The target was the bacteriocin immunity protein from Streptococcus.

Target sequence: MTKSNNTQITDILNNIYNLIVNPETTENERELLVTFKNEIEVGKKDNDELLAELCRAIQVLAVRNLSKGKSLSSGVSDLSKTLTEFQEKSERNFNLARGLTSLGSLSFK

Starting antibody Fv, numbered sequentially along its heavy and light chains: VH: QITLKESGPTLVKPTQTLTLTCTVSGFSLTDYAVHWIRQPPGKALEWLGVILDDGSAHYNAAFMSRLTITKDNSKNQVVLTMNNMDPVDTATYYCARFKKMQIGFAYWGQGTLVTVSS VL: DIQMTQSPSSLSASVGDRVTITCKASQDIGNLVAWYQQKPGKAPKLLIYDASKRPTGVPDRFSGSGYGTDFTFTISSLQPEDIATYFCQQFFYFPLTFGQGTKLEIK

This is the structural model for those sequences.
């Protein structure tokens, strides 16, 4: 049996909640995660849309951190990888439904 | 049934080392962080530190020099060690845990009063 | 460290009254605020998380609101069993910090 998107999304949400309360999560990272948590709880947008927005916001923060000689915390870095893989899988499934072949995203450096 | 229970000495002399054990039941320490929090008589609660599911520990800087938190996952035990106890450290000591996807201490031990006195 | 300042430090009210307790954070903490009830000799009990949400099993007379630095906890109709100390806590900055508490008594 293949995991549903709702089950996979629930696992991602659990991880996000754990990261919010993790002392290693930086204040800037926590702000992003709390904003996302509150938007999910309002229920105005699709969870997939919100996860994609969070993924982009984390990537922006990662670039800003690098300019200051900093990196993401290890937990948020792992979350970013998970979100990227989730988006690539969803894009592949959409392309297969339309009869297109996805080349897939290359790994992050 | 999720439970946490603190155990250890109730009387400690100044300069001695306090060791408290939090014994947990109904969940695995590999899945949940456990926090230590204390309350001096008649005063606000003070967060001491946390041991995460991966075994890493993080401390309140005010206590960091004399505080160690460890755990044994197989024994369901989290251990607080606090060196150089002083009468101002007299407090009820609690271990506590979040409920999944709720940012708040939903589960507390009953607490153990530790008196530091000569 | 983030200071959580409660008002009032104590209050007396009658059964059926609306009771309001406030908590002010020294910096913006979003909505990461919990409220606890503590009876003498007992561990704290979580009543409110995320500034306004009730855990399962908490009566709906308990409520909370606020965002940023100013937070409010309300008991809509005070019951005899609500005699306790109430306090807030923030979860945004480490170390985690608690309000000093508000003792609630029934007239």
């Amino acid at each position: 049996m293949t995991k549903s998107n709702n089950t996979q999304i629930t696992d991602i949400l659990n991880n996000i909640y754990n990261l919010i309360v993790n002392p290693e999560t930086t204040e800037n990272e926590r702000e992003l995660l709390v904003t996302f948590k509150n938007e999910i709880e309002v229920g105005k947008k699709d969870n997939d849309e919100l996860l994609a927005e969070l993924c982009r916001a984390i990537q922006v923060l990662a670039v800003r951190n690098l300019s200051k000689g900093k990196s993401l915390s290890s937990g948020v870095s792992d979350l970013s990888k998970t979100l990227t893989e989730f988006q690539e899988k969803s894009e592949r499934n959409f392309n297969l439904a339309r009869g297109l072949t996805s080349l897939g995203s290359l790994s992050f450096k | 049934q999720i439970t946490l229970k603190e155990s250890g000495p109730t009387l400690v002399k100044p300069t001695q080392t306090l060791t408290l054990t939090c014994t947990v039941s109904g969940f695995s320490l590999t899945d949940y962080a456990v926090h230590w929090i204390r309350q001096p008589p008649g005063k606000a609660l003070e967060w001491l530190g946390v041991i995460l599911d991966d075994g890493s520990a993080h401390y309140n800087a005010a206590f960091m020099s004399r505080l160690t938190i460890t755990k044994d996952n197989s024994k369901n035990q989290v251990v607080l060690t606090m060196n150089n106890m002083d009468p101002v450290d007299t407090a009820t000591y609690y271990c506590a845990r979040f409920k999944k996807m709720q940012i708040g201490f939903a589960y507390w031990g009953q607490g153990t009063l530790v008196t530091v006195s000569s | 460290d983030i200071q959580m300042t409660q008002s009032p430090s104590s209050l007396s009210a009658s059964v059926g009254d609306r009771v309001t307790i406030t908590c002010k954070a020294s910096q913006d903490i979003g909505n990461l605020v919990a409220w606890y009830q503590q009876k003498p000799g007992k561990a704290p009990k979580l009543l409110i998380y995320d500034a306004s949400k009730r855990p399962t099993g908490v009566p709906d007379r308990f409520s909370g609101s606020g965002y940023g630095t100013d937070f409010t906890f309300t008991i809509s109709s005070l019951q005899p069993e609500d005699i306790a100390t109430y306090f807030c806590q923030q979860f945004f900055y480490f170390p985690l910090t608690f309000g000093q508490g508000t003792k609630l008594e029934i007239k």

All structures and outcomes here were predicted computationally, and none was checked by experiment.

## Mutant 1: light D50W

Light D50W replaced a CDR-L2 aspartate that formed a salt bridge with target K37 and lay near the like-charged target E41. The mutation was computed to be strongly unfavorable relative to the starting design. No reliable binding pose emerged. Losing the salt bridge while adding a bulky ring probably outweighed any relief from repulsion.

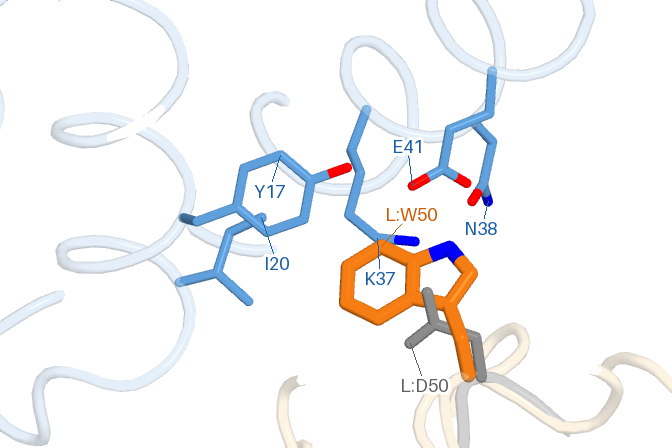
Light D50W overlaid on the earlier pose, with the old side chain in gray, the new one in orange, and target Y17, I20, K37, N38 and E41 in blue. In every panel, a dashed line is a polar contact in that particular model; a bond that most other predictions lack is treated as absent in the text.

## Mutant 2: light N31F

In CDR-L1, light N31F changed an asparagine that hydrogen-bonded to target N38. Against the starting design, this was computed to be highly unfavorable. The antibody could not be placed with confidence. A phenyl ring cannot replace the amide's hydrogen bond and likely made a poor neighbor for this polar residue.

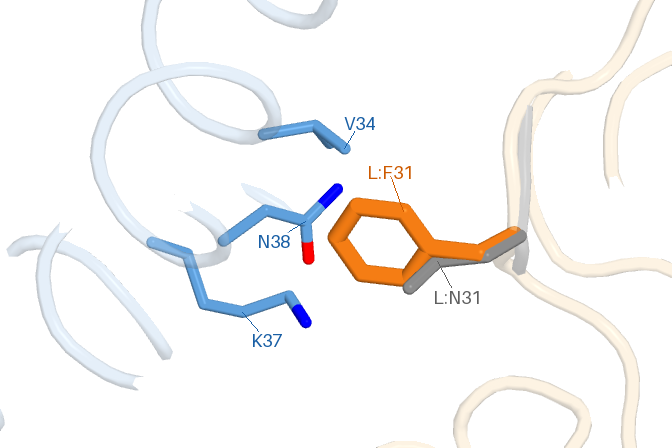
Light N31F superimposed on the earlier pose, beside target V34, K37 and N38.

## Mutant 3: light F94Y

Light F94Y added a hydroxyl to a CDR-L3 ring that rested against target V21, N22, P23 and R30. The change was computed to be favorable, and this mutant became the running best. The tyrosine still contacted target V21, P23 and R30 and gained a hydrogen bond to the V21 backbone. Backbone groups often have spare bonding capacity where a helix ends, which may explain the gain.

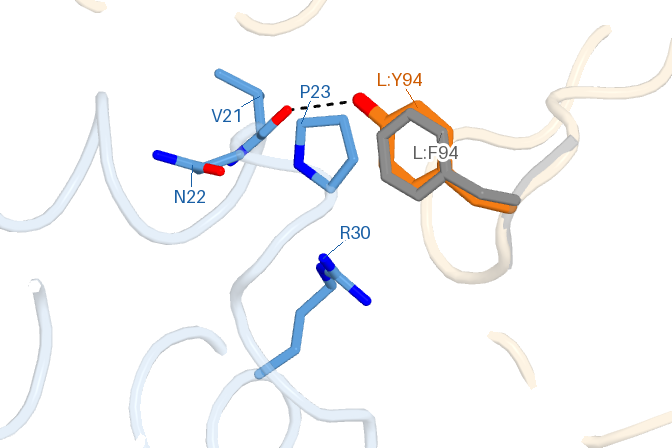
Light F94Y with target V21, N22, P23 and R30.

## Mutant 4: heavy M101R

Heavy M101R exchanged a CDR-H3 methionine lying against target L13, N14 and Y17. It was computed to be about neutral and was not kept. Arginine preserved the contacts with target L13 and Y17 and hydrogen-bonded to N14 and the T10 backbone. The cost of taking a charged group out of water may have offset those bonds.

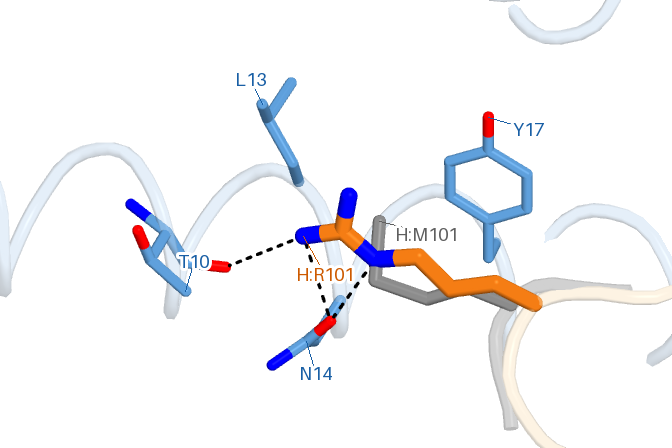
Heavy M101R with target T10, L13, N14 and Y17.

## Mutant 5: heavy I103L + light Y94D

Heavy I103L + light Y94D altered the CDR-H3 isoleucine touching target Y17, I20, V21 and K37, along with the tyrosine bonded to the target V21 backbone. Together they were computed to be very unfavorable. The predicted arrangement was uncertain. Different branching at heavy 103 or loss of the ring at light 94 could have spoiled the fit, but this mutant did not separate them.

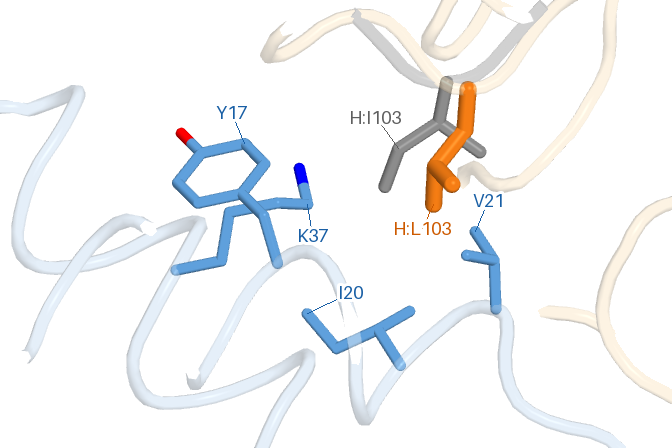
Heavy I103L overlaid on the earlier pose, among target Y17, I20, V21 and K37.

## Mutant 6: light F91V

Light F91V shrank a CDR-L3 residue that only grazed target R30. The computed effect was strongly unfavorable, leaving no dependable pose. So slight a contact did not explain the loss, though the ring may have supported the antibody's own loops.

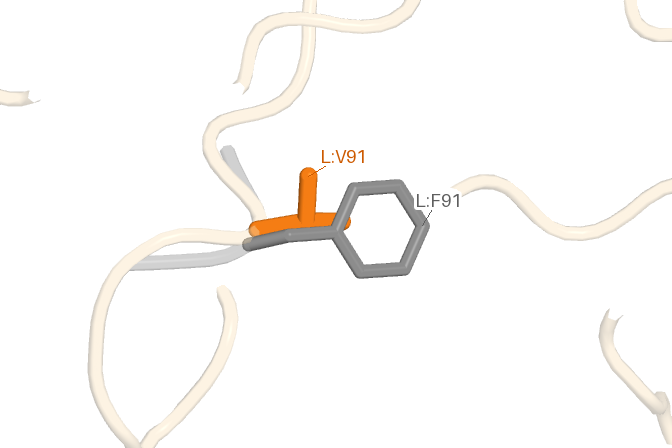
Light F91V, with no target residue near enough to be drawn.

## Mutant 7: light Y94M

Light Y94M removed the tyrosine that touched target V21, P23 and R30 and bonded to the V21 backbone. Compared with the running best, methionine was computed to be highly unfavorable. Its contacts could not be trusted. Since phenylalanine had supported a pose without the hydrogen bond, the flat, rigid ring probably mattered in itself.

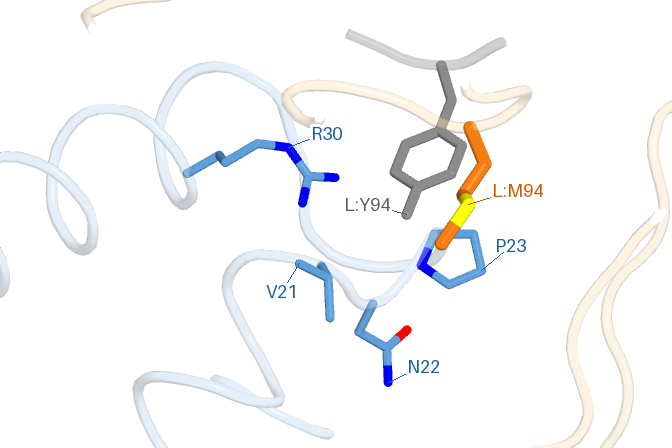
Light Y94M beside target V21, N22, P23 and R30.

## Mutant 8: light K53V

The CDR-L2 lysine replaced in light K53V formed a salt bridge with target E41, close to the like-charged target K37. Valine was computed to be very unfavorable here. No clear binding mode remained, plausibly because a short, nonpolar side chain left target E41 uncompensated next to light D50.

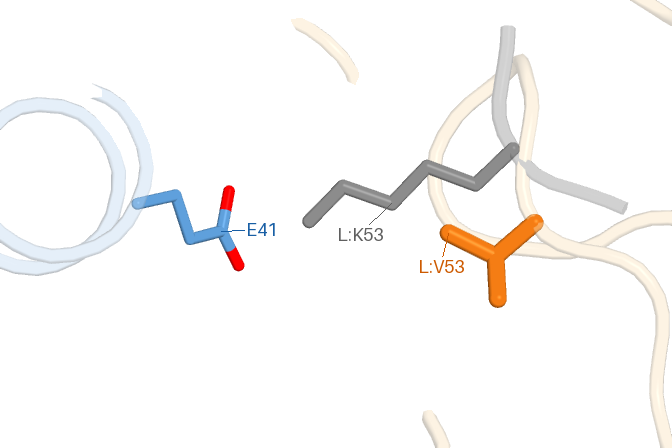
Light K53V with target E41.

## Mutant 9: heavy M101G + light K53Y

Heavy M101G + light K53Y removed the methionine contacting target L13, N14 and Y17 and the lysine paired with target E41. This combination was computed to be strongly unfavorable, and the complex was poorly defined. Lost packing, a looser CDR-H3 or the missing charge pair could each have contributed.

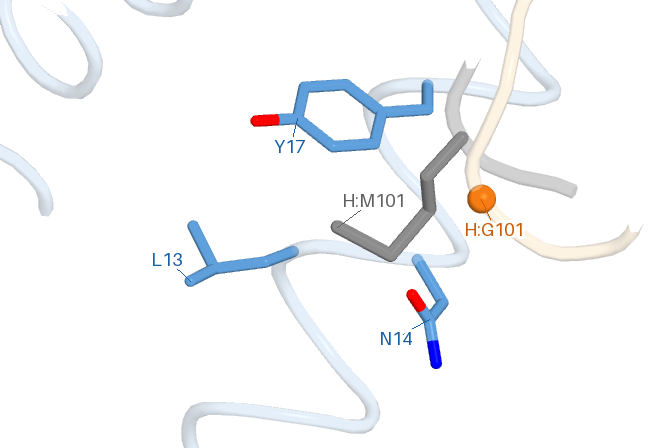
Heavy M101G near target L13, N14 and Y17.

## Mutant 10: heavy M101K + heavy I103F

Within CDR-H3, heavy M101K + heavy I103F changed the methionine beside target L13, N14 and Y17 and the isoleucine against target Y17, I20, V21 and K37. The pair was computed to be highly unfavorable. No convincing pose was found. Because arginine had been tolerated at heavy 101, crowding by phenylalanine seemed the likelier cause, although neither mutation was tested alone.

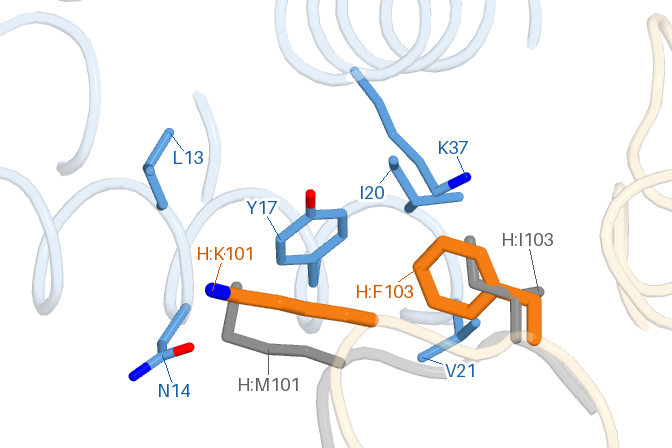
Heavy M101K + heavy I103F with target L13, N14, Y17, I20, V21 and K37.

## Mutant 11: light L32D

Light L32D put an acid in place of the CDR-L1 leucine that leaned on target V34. The result was computed to be very unfavorable, with the antibody's position left in doubt. Aspartate likely gave up a hydrophobic contact and brought a charge against a surface unable to stabilize it.

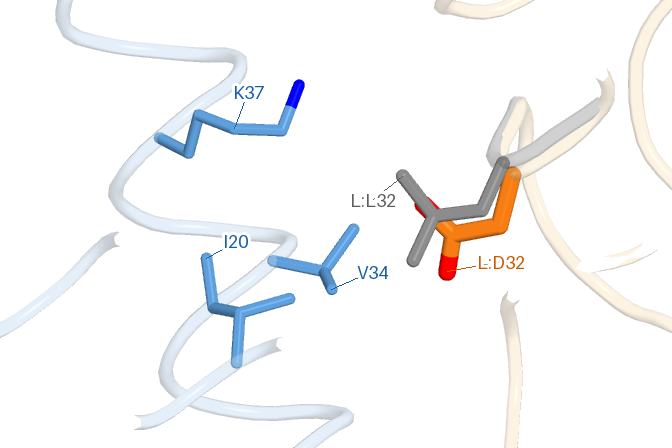
Light L32D superimposed on the earlier pose, near target I20, V34 and K37.

## Mutant 12: heavy I103M

Heavy I103M substituted an unbranched side chain for the isoleucine touching target Y17, I20, V21 and K37. It was computed to be strongly unfavorable. The prediction gave no reliable contacts. As methionine is also nonpolar, this site appeared to depend on isoleucine's compact, branched shape.

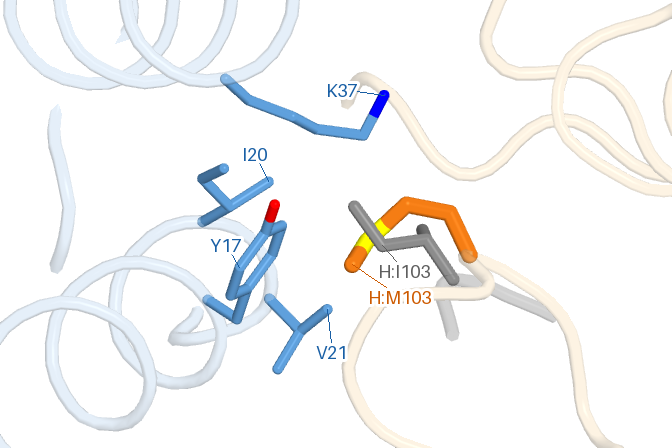
Heavy I103M among target Y17, I20, V21 and K37.

## Mutant 13: heavy K100G + heavy M101T

Heavy K100G + heavy M101T changed adjacent CDR-H3 residues, a lysine that just brushed target N14 and the methionine against target L13, N14 and Y17. The computed outcome was highly unfavorable, and no pose was well supported. Glycine may have loosened the loop, or threonine may have fallen short of the target helix; the effects could not be told apart.

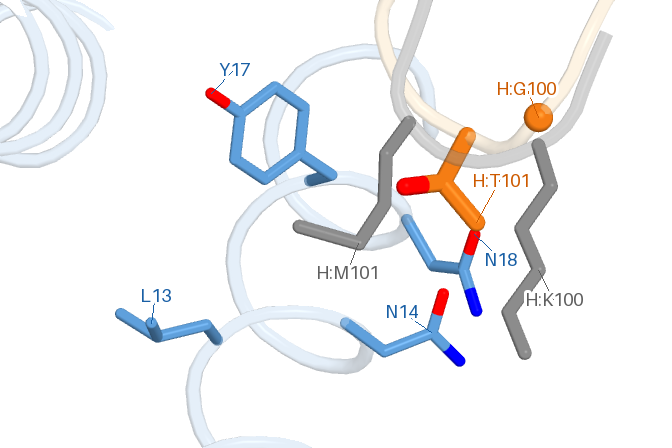
Heavy K100G + heavy M101T overlaid on the earlier pose, with target L13, N14, Y17 and N18.

## Mutant 14: light Y94D

Light Y94D, now on its own, replaced the tyrosine that met target V21, P23 and R30. It was computed to be very unfavorable and yielded no trustworthy pose. This mutation was therefore enough to account for mutant 5, leaving the effect of heavy I103L unknown. A small, charged group apparently could not stand in for the aromatic ring.

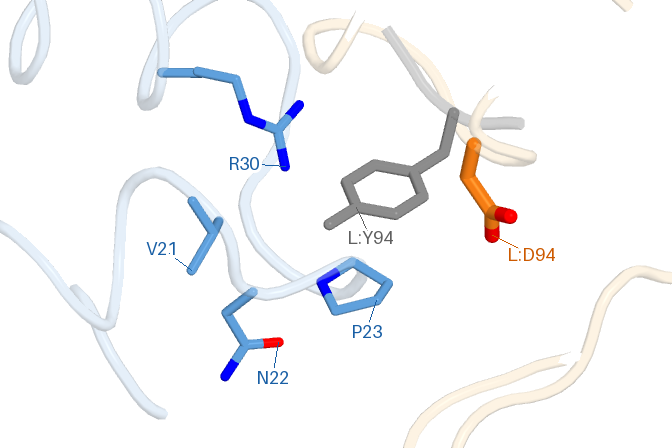
Light Y94D with target V21, N22, P23 and R30.

## Mutant 15: light G30L

Light G30L added a side chain at a CDR-L1 position with no consistent target contact. Leucine was computed to be favorable and joined light F94Y in the running best. It lay against target E31 and V34, probably extending the nonpolar contact that light L32 already made with that helix.

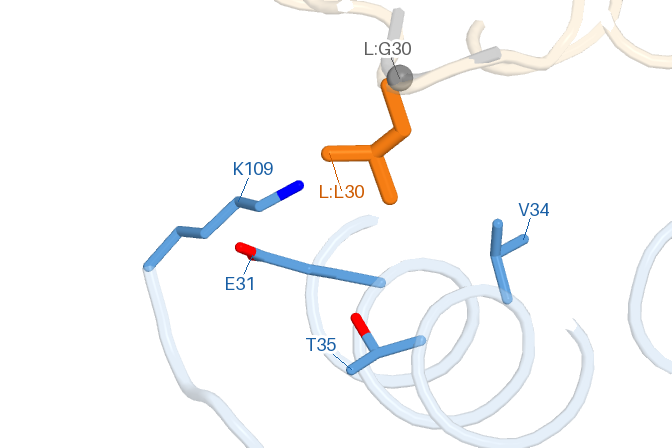
Light G30L with target E31, V34, T35 and K109.

## Mutant 16: heavy S56R + heavy M101R

Heavy S56R + heavy M101R replaced a CDR-H2 serine that scarcely reached target E24 and the methionine that now touched target N14 and Y17. The pair was computed to be favorable, and both were kept. Heavy R56 formed a salt bridge with target E24, while heavy R101 contacted target L13 and Y17 and hydrogen-bonded to N14 and the T10 backbone. The earlier neutral result for heavy M101R pointed toward the salt bridge, but the background had changed and heavy S56R was never tested alone.

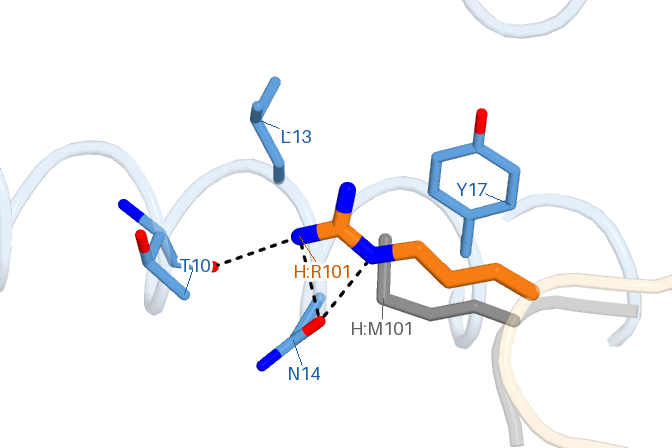
Heavy M101R beside target T10, L13, N14 and Y17.

## The overall best

Mutant 16 was the overall best, carrying heavy S56R + heavy M101R + light G30L + light F94Y. It was computed to be far more favorable than the start, with a confidently predicted interface.

Final sequence: VH: QITLKESGPTLVKPTQTLTLTCTVSGFSLTDYAVHWIRQPPGKALEWLGVILDDGRAHYNAAFMSRLTITKDNSKNQVVLTMNNMDPVDTATYYCARFKKRQIGFAYWGQGTLVTVSS VL: DIQMTQSPSSLSASVGDRVTITCKASQDILNLVAWYQQKPGKAPKLLIYDASKRPTGVPDRFSGSGYGTDFTFTISSLQPEDIATYFCQQFFYYPLTFGQGTKLEIK

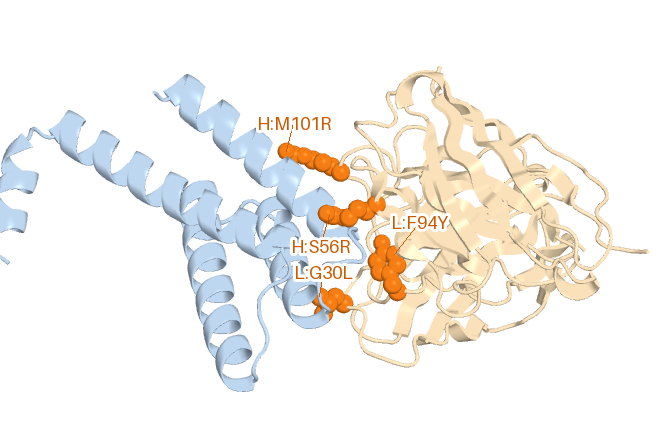
The whole final complex, with the target in pale blue, the antibody in pale orange and side chains that differ from the start as orange spheres.

## What the predictions favored

At the center, the predictions favored closely fitted nonpolar side chains around target I20 and V21. Heavy I103 touched both, while heavy F98 and light F91 met target V21. Light 94 called for an aromatic ring, preferably a tyrosine able to bond to the target backbone. Leucines at light 30 and 32 covered target V34, and light F92 and Y93 lay along the same helix, though those two were never varied.

Around this center, complementary polar groups were favored: light D50 for target K37, light K53 for target E41, and light N31 for target N38. In the best design, heavy R56 and H58 engaged target E24, and heavy 101 accepted a long methionine or arginine beside target Y17.

The predictions argued against trading the light chain's polar partners for hydrophobic residues, placing aspartate at light 32 or 94, removing the ring at light 91 or 94, or putting methionine at heavy 103. The computed gains came with mutations that largely preserved existing contacts and added new ones beside them.